The target is a CENP-V/GFA domain-containing protein from Oomycota.

Target sequence: MDKTVVSHSGACHCKRVKFEFDAEGDLVAFDCNCSICAMKRNIHTIVPKTAFRLLEGEDVLTTYTFNTHIAKHKFCSVCGVATRFIARINPEAVGITIACIAPGTLNNVVVQTYDGRNLLSTVS

Starting minibinder sequence: GDYYYFRARVRPRDRRGRDLQRITYYDSRDRELFEKRIREERGRLYAYFYENGRLIRRVPENDANRILFALLRYHGRRQ

This is the structural model for those sequences.
């Protein structure tokens, strides 16, 4: 088994926001149960900031912050699709919405959920 | 798309058991495939993989994702 890194691409629904990120084709994703993630159905994979590149659409991205304003959730102002976020407790990582990833570079995706309300969410 | 999708459930830690973490993996039809259990042994973390109640692999925790995806690929080809 190798840790072959590939360049994944992704976009919002209207395609105005486009991005790339480097990761394996096998992804672990998280279905976080904190309130913002639950409301947005924010199923995401986490990569280092240095692995992520925004290609297009900065001009239509809106950033949502709340409470301490450290966590940053980005969504397309035209189609409303959230494409990524930066978590409060891990500012050096980017959470990427897996539904926005083009499937051609994906091999296996496993979505993890947590038992227990709010005990385990550290990414919001 | 052209990829396999799996679900996993991270179980609460059993304070009286030896498992620090227990994650159950399911296929797209919610059938249980296998379970990973994390245990500490002599200051190191190990992953134990069980299928149908039988231990099938034991590896250091930092190698667990390699085994996880090998198992998932096997089950994905059978979907």
């Amino acid at each position: 088994m190798d840790k072959t890194v590939v360049s994944h691409s992704g976009a919002c629904h209207c395609k105005r926001v486009k991005f790339e990120f480097d990761a394996e084709g096998d992804l672990v994703a998280f279905d976080c149960n904190c309130s913002i993630c639950a409301m947005k159905r924010n199923i995401h994979t986490i990569v280092p900031k240095t692995a992520f590149r925004l290609l297009e659409g900065e001009d239509v991205l809106t950033t949502y912050t709340f409470n301490t304003h450290i966590a940053k959730h980005k969504f397309c102002s035209v189609c409303g699709v959230a494409t990524r976020f930066i978590a409060r407790i891990n500012p050096e990582a980017v959470g990427i919405t897996i539904a926005c990833i083009a499937p051609g570079t994906l091999n296996n995706v496993v979505v993890q959920t947590y038992d227990g309300r709010n005990l385990l969410s550290t990414v919001s | 798309g052209d990829y396999y999708y799996f679900r996993a459930r991270v179980r609460p830690r059993d304070r009286r058991g030896r498992d620090l973490q227990r994650i159950t993996y399911y296929d797209s039809r919610d059938r249980e495939l296998f379970e990973k259990r994390i245990r500490e042994e002599r200051g190191r973390l190990y992953a134990y993989f069980y299928e149908n109640g039988r231990l099938i692999r034991r590896v250091p925790e930092n190698d667990a994702n390699r085994i996880l995806f090998a198992l998932l690929r096997y089950h994905g080809r059978r979907q």

Every structure and outcome here reflects a computed view of the interface rather than a laboratory measurement.

Is F6V, in the binder's first strand, predicted to favour binding or disfavour it?

Result: It is predicted to disfavour it, so the starting design remains the reference. Phe6 rests against target Asn108 and Val110, while its backbone hydrogen-bonds to Val109 and Val111. The variant has no reliable placement on the target. Valine suits a strand, so the likely problem is the loss of the ring's broad packing surface.

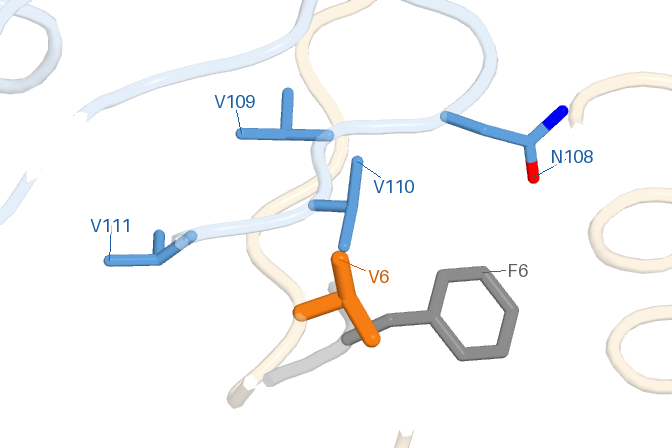
F6V beside target Asn108, Val109, Val110 and Val111, with the old side chain gray, the new one orange and target residues blue. These views use one predicted model apiece and draw its polar contacts as dashes; only those that persist from model to model count as bonds in the text.

Is it true, as a colleague thinks, that the A8P variant is predicted to bind more poorly than the reference?

Result: Yes, predicted binding is far poorer. Binder Ala8, in the first strand, makes backbone hydrogen bonds with target Val111 and Thr113 and touches Gln112. With proline, no dependable pose emerges. Proline lacks an amide hydrogen and restricts the backbone, which probably disrupts the pairing of the strands.

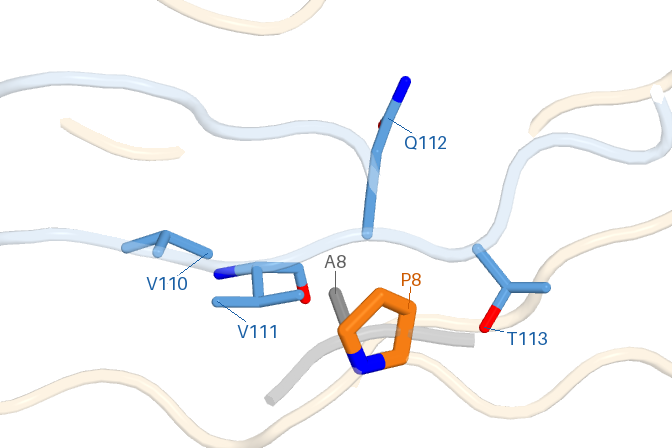
A8P with target Val111, Gln112 and Thr113.

Does the variant with A8E and I23L retain, exceed or fall short of the reference's predicted binding?

Result: It falls far short in the prediction. In the reference, Ala8 pairs with the target strand and Ile23, on the binder's second strand, grazes target Gln112. The variant cannot be placed with confidence. A charged glutamate may be costly so close to the paired strands, but the effects of these edits cannot be separated.

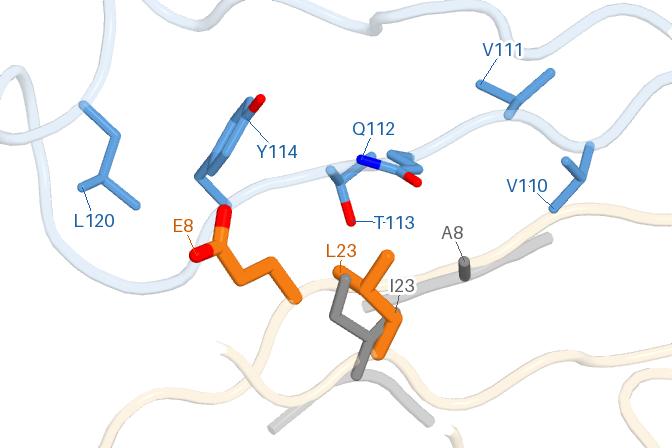
A8E and I23L near target Val111, Gln112, Thr113 and Tyr114.

Is the L72A variant expected to be worse at binding than the reference?

Result: No, it is expected to be better, and it becomes the reference. Leu72, in the binder's helix, presses against target Val110, which alanine only brushes. The pose shifts: binder Asp2 now makes backbone bonds with target Asn107 and Val109, previously the partners of binder Tyr4. Tyr4 gains packing against target Asn108, while binder Tyr3 leaves target Pro103, Leu106 and Asn107. The smaller side chain may let the strands settle into a better alignment.

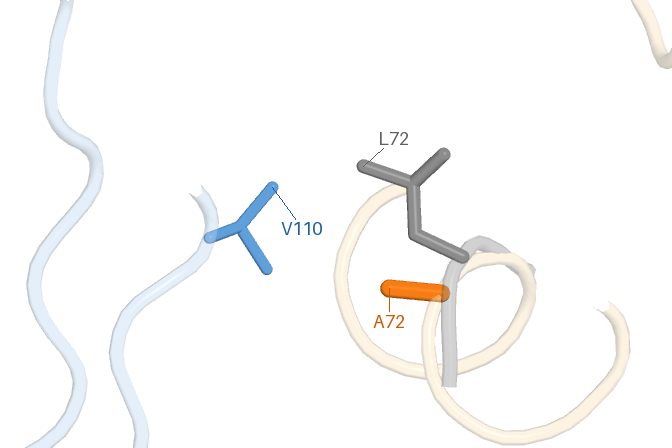
L72A beside target Val110.

Does Y3H favour or disfavour modelled binding?

Result: It disfavours modelled binding. Tyr3, in the binder's first strand, lies against target Ile98 and Val109, and histidine keeps only the Val109 contact. A new hydrogen bond from the backbone of binder Asp2 to target Asn108 apparently does not compensate. The smaller, more polar ring probably covers this hydrophobic patch less well.

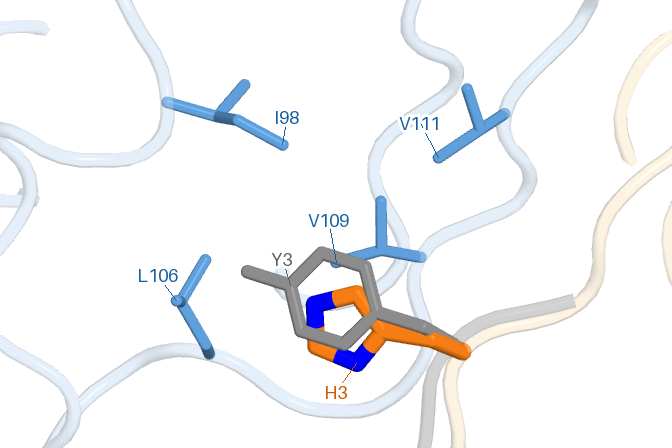
Y3H with target Ile98, Leu106, Val109 and Val111.

A colleague expects the F69Y variant to bind more poorly than the reference. Does the prediction agree?

Result: Yes, and by a wide margin. Phe69 reaches from the binder's helix into a patch formed by target Asp26, Leu27, Val28, Asn108, Val109 and Val110. The tyrosine variant finds no convincing pose. Its added hydroxyl may lack room there, or be buried without a hydrogen-bond partner.

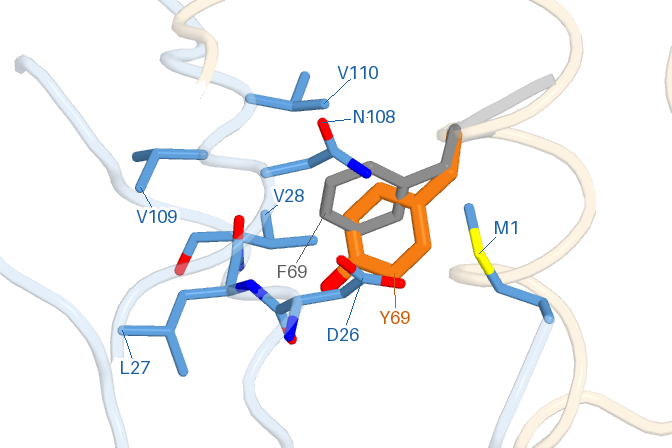
F69Y among target Asp26, Leu27, Val28, Asn108, Val109 and Val110.

With D2R and E32L together, does predicted binding match, exceed or fall short of the reference's?

Result: Predicted binding exceeds it, and both edits are carried forward. Binder Arg2 keeps the backbone bonds that aspartate makes with target Asn107 and Val109. Position 32, in a binder loop, has no lasting target contact before or after. The binder becomes more positive, but the contacts do not explain the gain, and neither edit can take the credit alone.

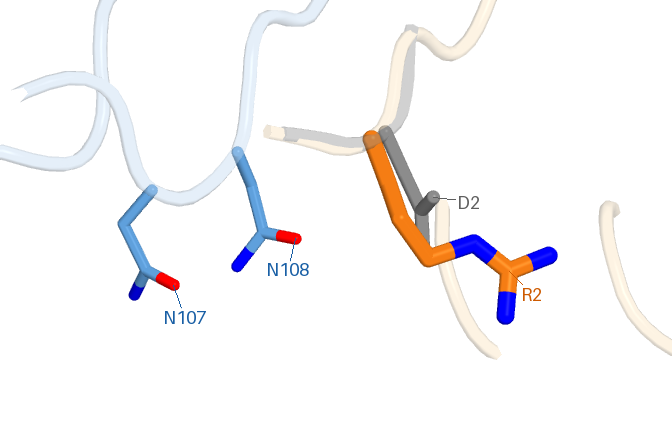
D2R beside target Asn107 and Asn108.

Is the I23R variant predicted to be worse at binding than the reference?

Result: Yes, it is predicted to be worse. Binder Ile23 now packs against target Tyr114, whereas arginine only skims Gln112, Tyr114, Val123 and Ser124. Binder Ala8 and Val10 also lose their packing with Tyr114. Ala8 trades its backbone pairing with target Thr113 for a different hydrogen bond to that residue, and binder Gln21 gains one to the backbone of target Val123. The lost nonpolar packing seems to outweigh these polar gains.

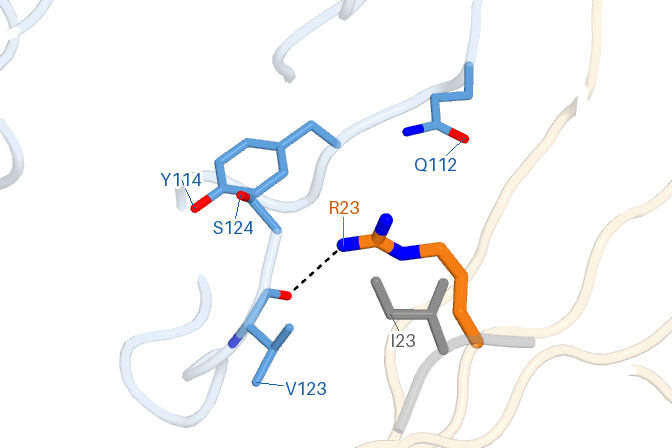
I23R with target Gln112, Tyr114, Val123 and Ser124.

Is Y25Q expected to favour binding or disfavour it?

Result: It is expected to disfavour it strongly. Tyr25, on the binder's second strand, leans on target Gln112, and with glutamine in its place the binder's position becomes uncertain. Glutamine can still form hydrogen bonds, but its flexible chain is probably a poor substitute for the shape and reach of tyrosine.

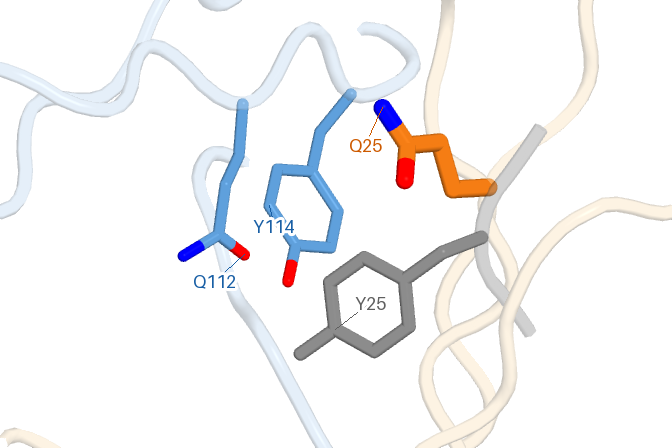
Y25Q near target Gln112 and Tyr114.

Is it true, as a colleague suggests, that the R2K variant has poorer predicted binding than the reference?

Result: No, predicted binding is comparable, and the reference keeps Arg2. Lysine makes the same backbone bonds with target Asn107 and Val109. Since these contacts use the main chain and the positive charge is preserved, the swap plausibly changes little.

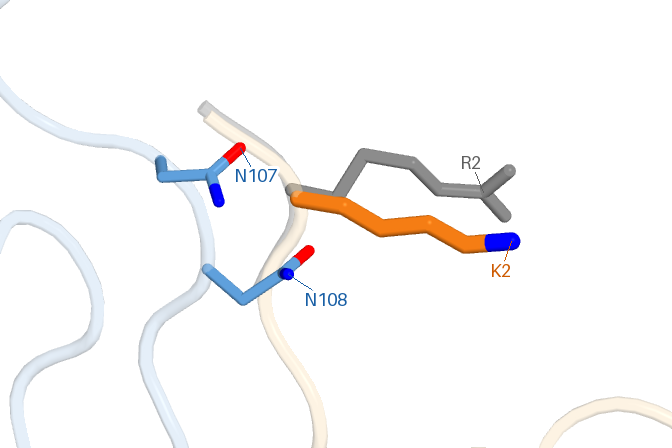
R2K beside target Asn107 and Asn108.

Does the variant with R66H and L68M, both in the helix, retain, exceed or fall short of the reference's computed binding?

Result: Its computed binding falls far short. Binder Leu68 covers target Val28 and Val110, while methionine lies against Gln112 instead. His66 keeps arginine's contact with target Lys3 and adds Met1, but binder Asn62 loses its backbone hydrogen bond to Lys3. Uncovering the hydrophobic valines is a plausible cost, although neither edit is tested alone.

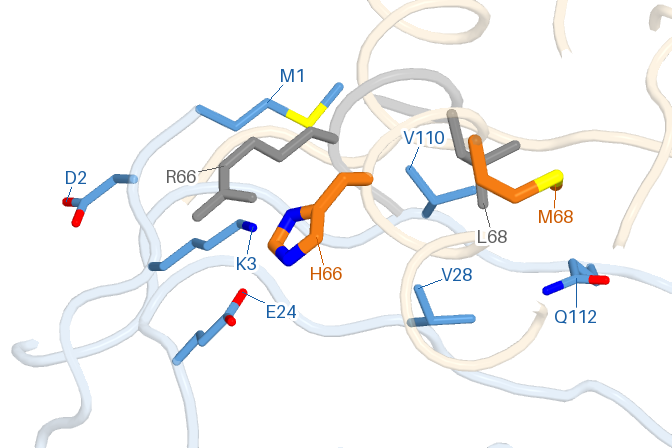
R66H and L68M with target Met1, Lys3, Val28, Val110 and Gln112.

Is the Y4V variant modelled as worse at binding than the reference?

Result: Yes, it is modelled as worse. Valine preserves the backbone bonds from binder Tyr4 to target Val109 and Val111 but gives up the packing against Asn108 and Val110. Binder Asn62 also loses its bond to target Lys3, and binder Phe69 its contact with target Val109. Strand pairing here appears to benefit from a large side chain lying across it.

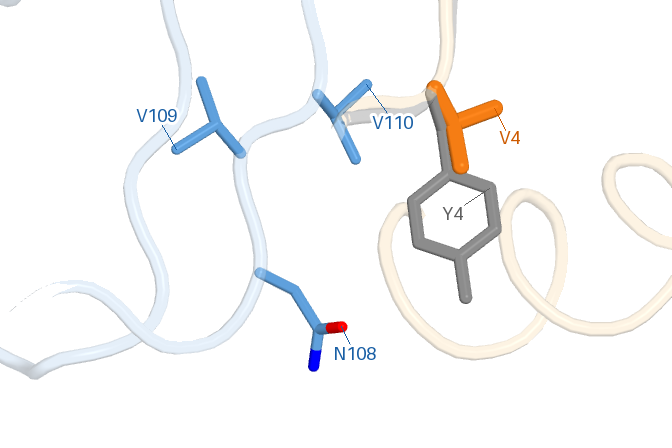
Y4V beside target Asn108, Val109 and Val110.

Do R2D and Y4F together favour or disfavour predicted binding?

Result: They disfavour predicted binding. Binder Phe4 keeps tyrosine's packing and backbone bonds, while Asp2 still pairs with target Asn107 and Val109 and even adds a backbone hydrogen bond to Asn108. The contacts therefore leave the decline unexplained. The restored negative charge, the missing hydroxyl or both could be responsible.

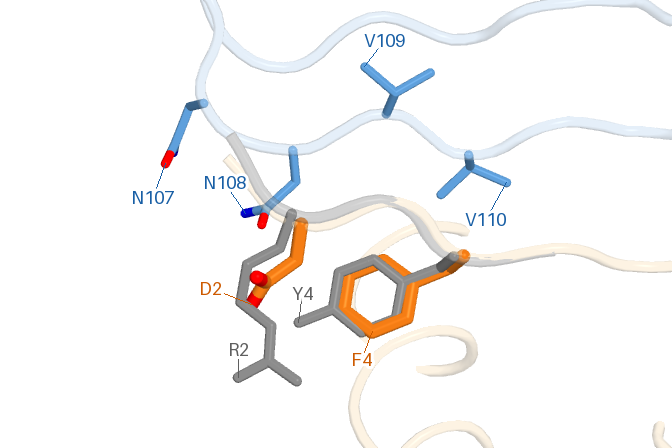
R2D and Y4F with target Asn107, Asn108, Val109 and Val110.

A colleague thinks the variant with F6W and L20S binds more poorly than the reference. Is that the prediction?

Result: Yes, it is predicted to bind far more poorly. Binder Phe6 rests on target Val110 and pairs with Val111 and Thr113. Tryptophan still touches Val110 and adds packing and a hydrogen bond with Asn108, but its backbone pairs with Val109 and Val111, as in the starting alignment. Binder Leu68 loses target Val28, and binder Asn62 loses target Lys3. Position 20, in the binder's second strand, has no persistent target contact either way. The larger ring may displace the strand, though serine could also weaken the binder's fold.

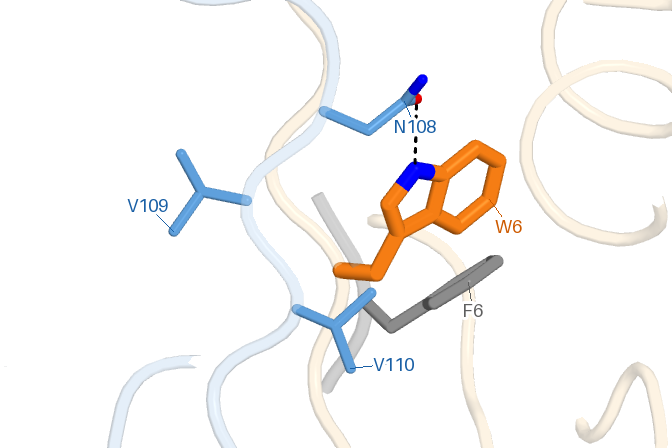
F6W beside target Asn108, Val109 and Val110.

Does the variant with Y25F and A72I retain, exceed or fall short of the reference's expected binding?

Result: Expected binding falls far short. In the reference, Tyr25 lies against target Gln112 and Ala72 just reaches target Val110, whereas the variant has no trustworthy pose. Renewed bulk at position 72 would fit the earlier preference for alanine over leucine, but losing the tyrosine hydroxyl may matter too.

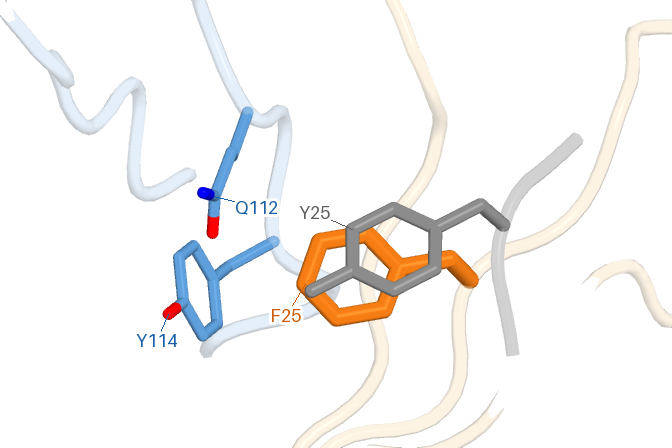
Y25F near target Gln112 and Tyr114.

Is the A8V variant predicted to be worse at binding than the reference?

Result: No, it is predicted to be better, and it becomes the reference. Binder Ala8 pairs with target Thr113 and touches Tyr114. Valine keeps these contacts and adds packing against Gln112 and backbone pairing with Asp115, although binder Ile23 loses contact with Tyr114. Unlike proline or glutamate, valine strongly favours strands, and this, with its added nonpolar surface, probably helps extend the pairing.

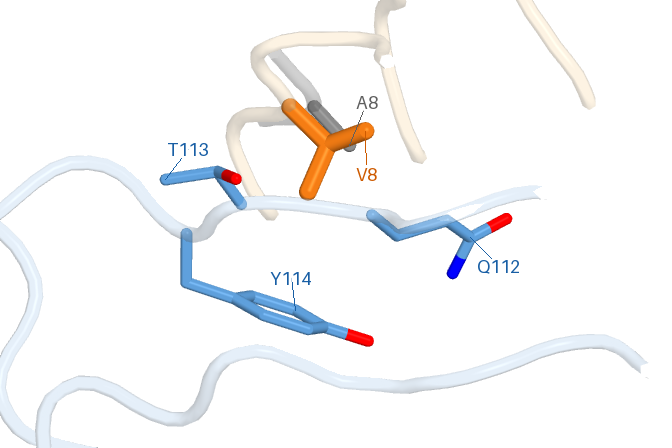
A8V with target Gln112, Thr113 and Tyr114.

Does R66L favour or disfavour computed binding?

Result: It disfavours computed binding, so Arg66 stays. This helix residue packs against target Lys3 despite their like charges. Leucine removes the repulsion, keeps the contact and also reaches target Met1, so the contacts do not account for the loss. Arginine may simply suit this part of the helix better.

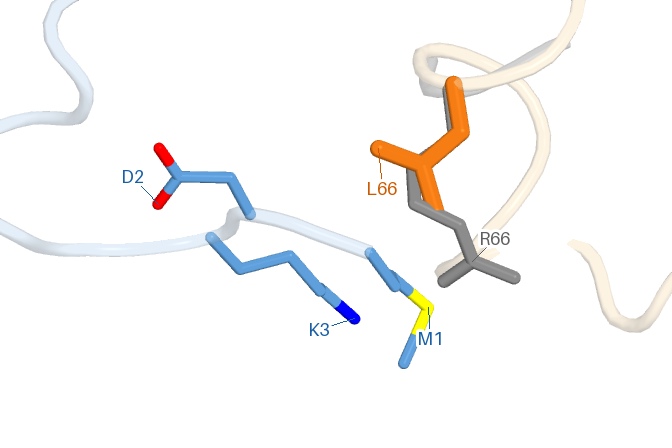
R66L near target Met1, Asp2 and Lys3.

The best design overall carries D2R, A8V, E32L and L72A. It is predicted to bind far better than the starting design, and its interface is modelled with confidence.

Final sequence: GRYYYFRVRVRPRDRRGRDLQRITYYDSRDRLLFEKRIREERGRLYAYFYENGRLIRRVPENDANRILFALARYHGRRQ

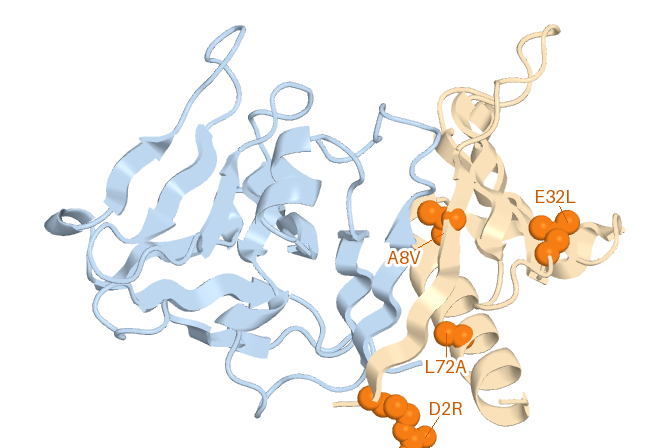
The whole final complex, with the target pale blue, the binder pale orange and the side chains that differ from the start as orange spheres.

The predictions favour a binder strand whose positions 2, 4, 6 and 8 pair, backbone to backbone, with target Asn107, Val109, Val111, Thr113 and Asp115. Along that strand they prefer aromatic Tyr3, Tyr4 and Phe6 against the target's valines, and a compact, branched Val8 against target Gln112 and Tyr114. Arginine and lysine serve about equally at binder position 2. On the second strand, the favoured residues are nonpolar Ile23 and Tyr25, which packs against and hydrogen-bonds to target Gln112 in the final model.

In the binder's helix, the predictions favour hydrophobic Leu68 and Phe69 over target Val28 and Val110, a small alanine at 72 and arginine at 66. The final model also has salt bridges from binder Arg9 to target Asp115 and from binder Asp63 to target Lys3, though no edit tests them. The changes to avoid in the binder, by these predictions, are proline at 8, smaller side chains at 3, 4 or 6, arginine at 23, glutamine at 25, leucine at 66 and a hydroxyl on the ring of Phe69.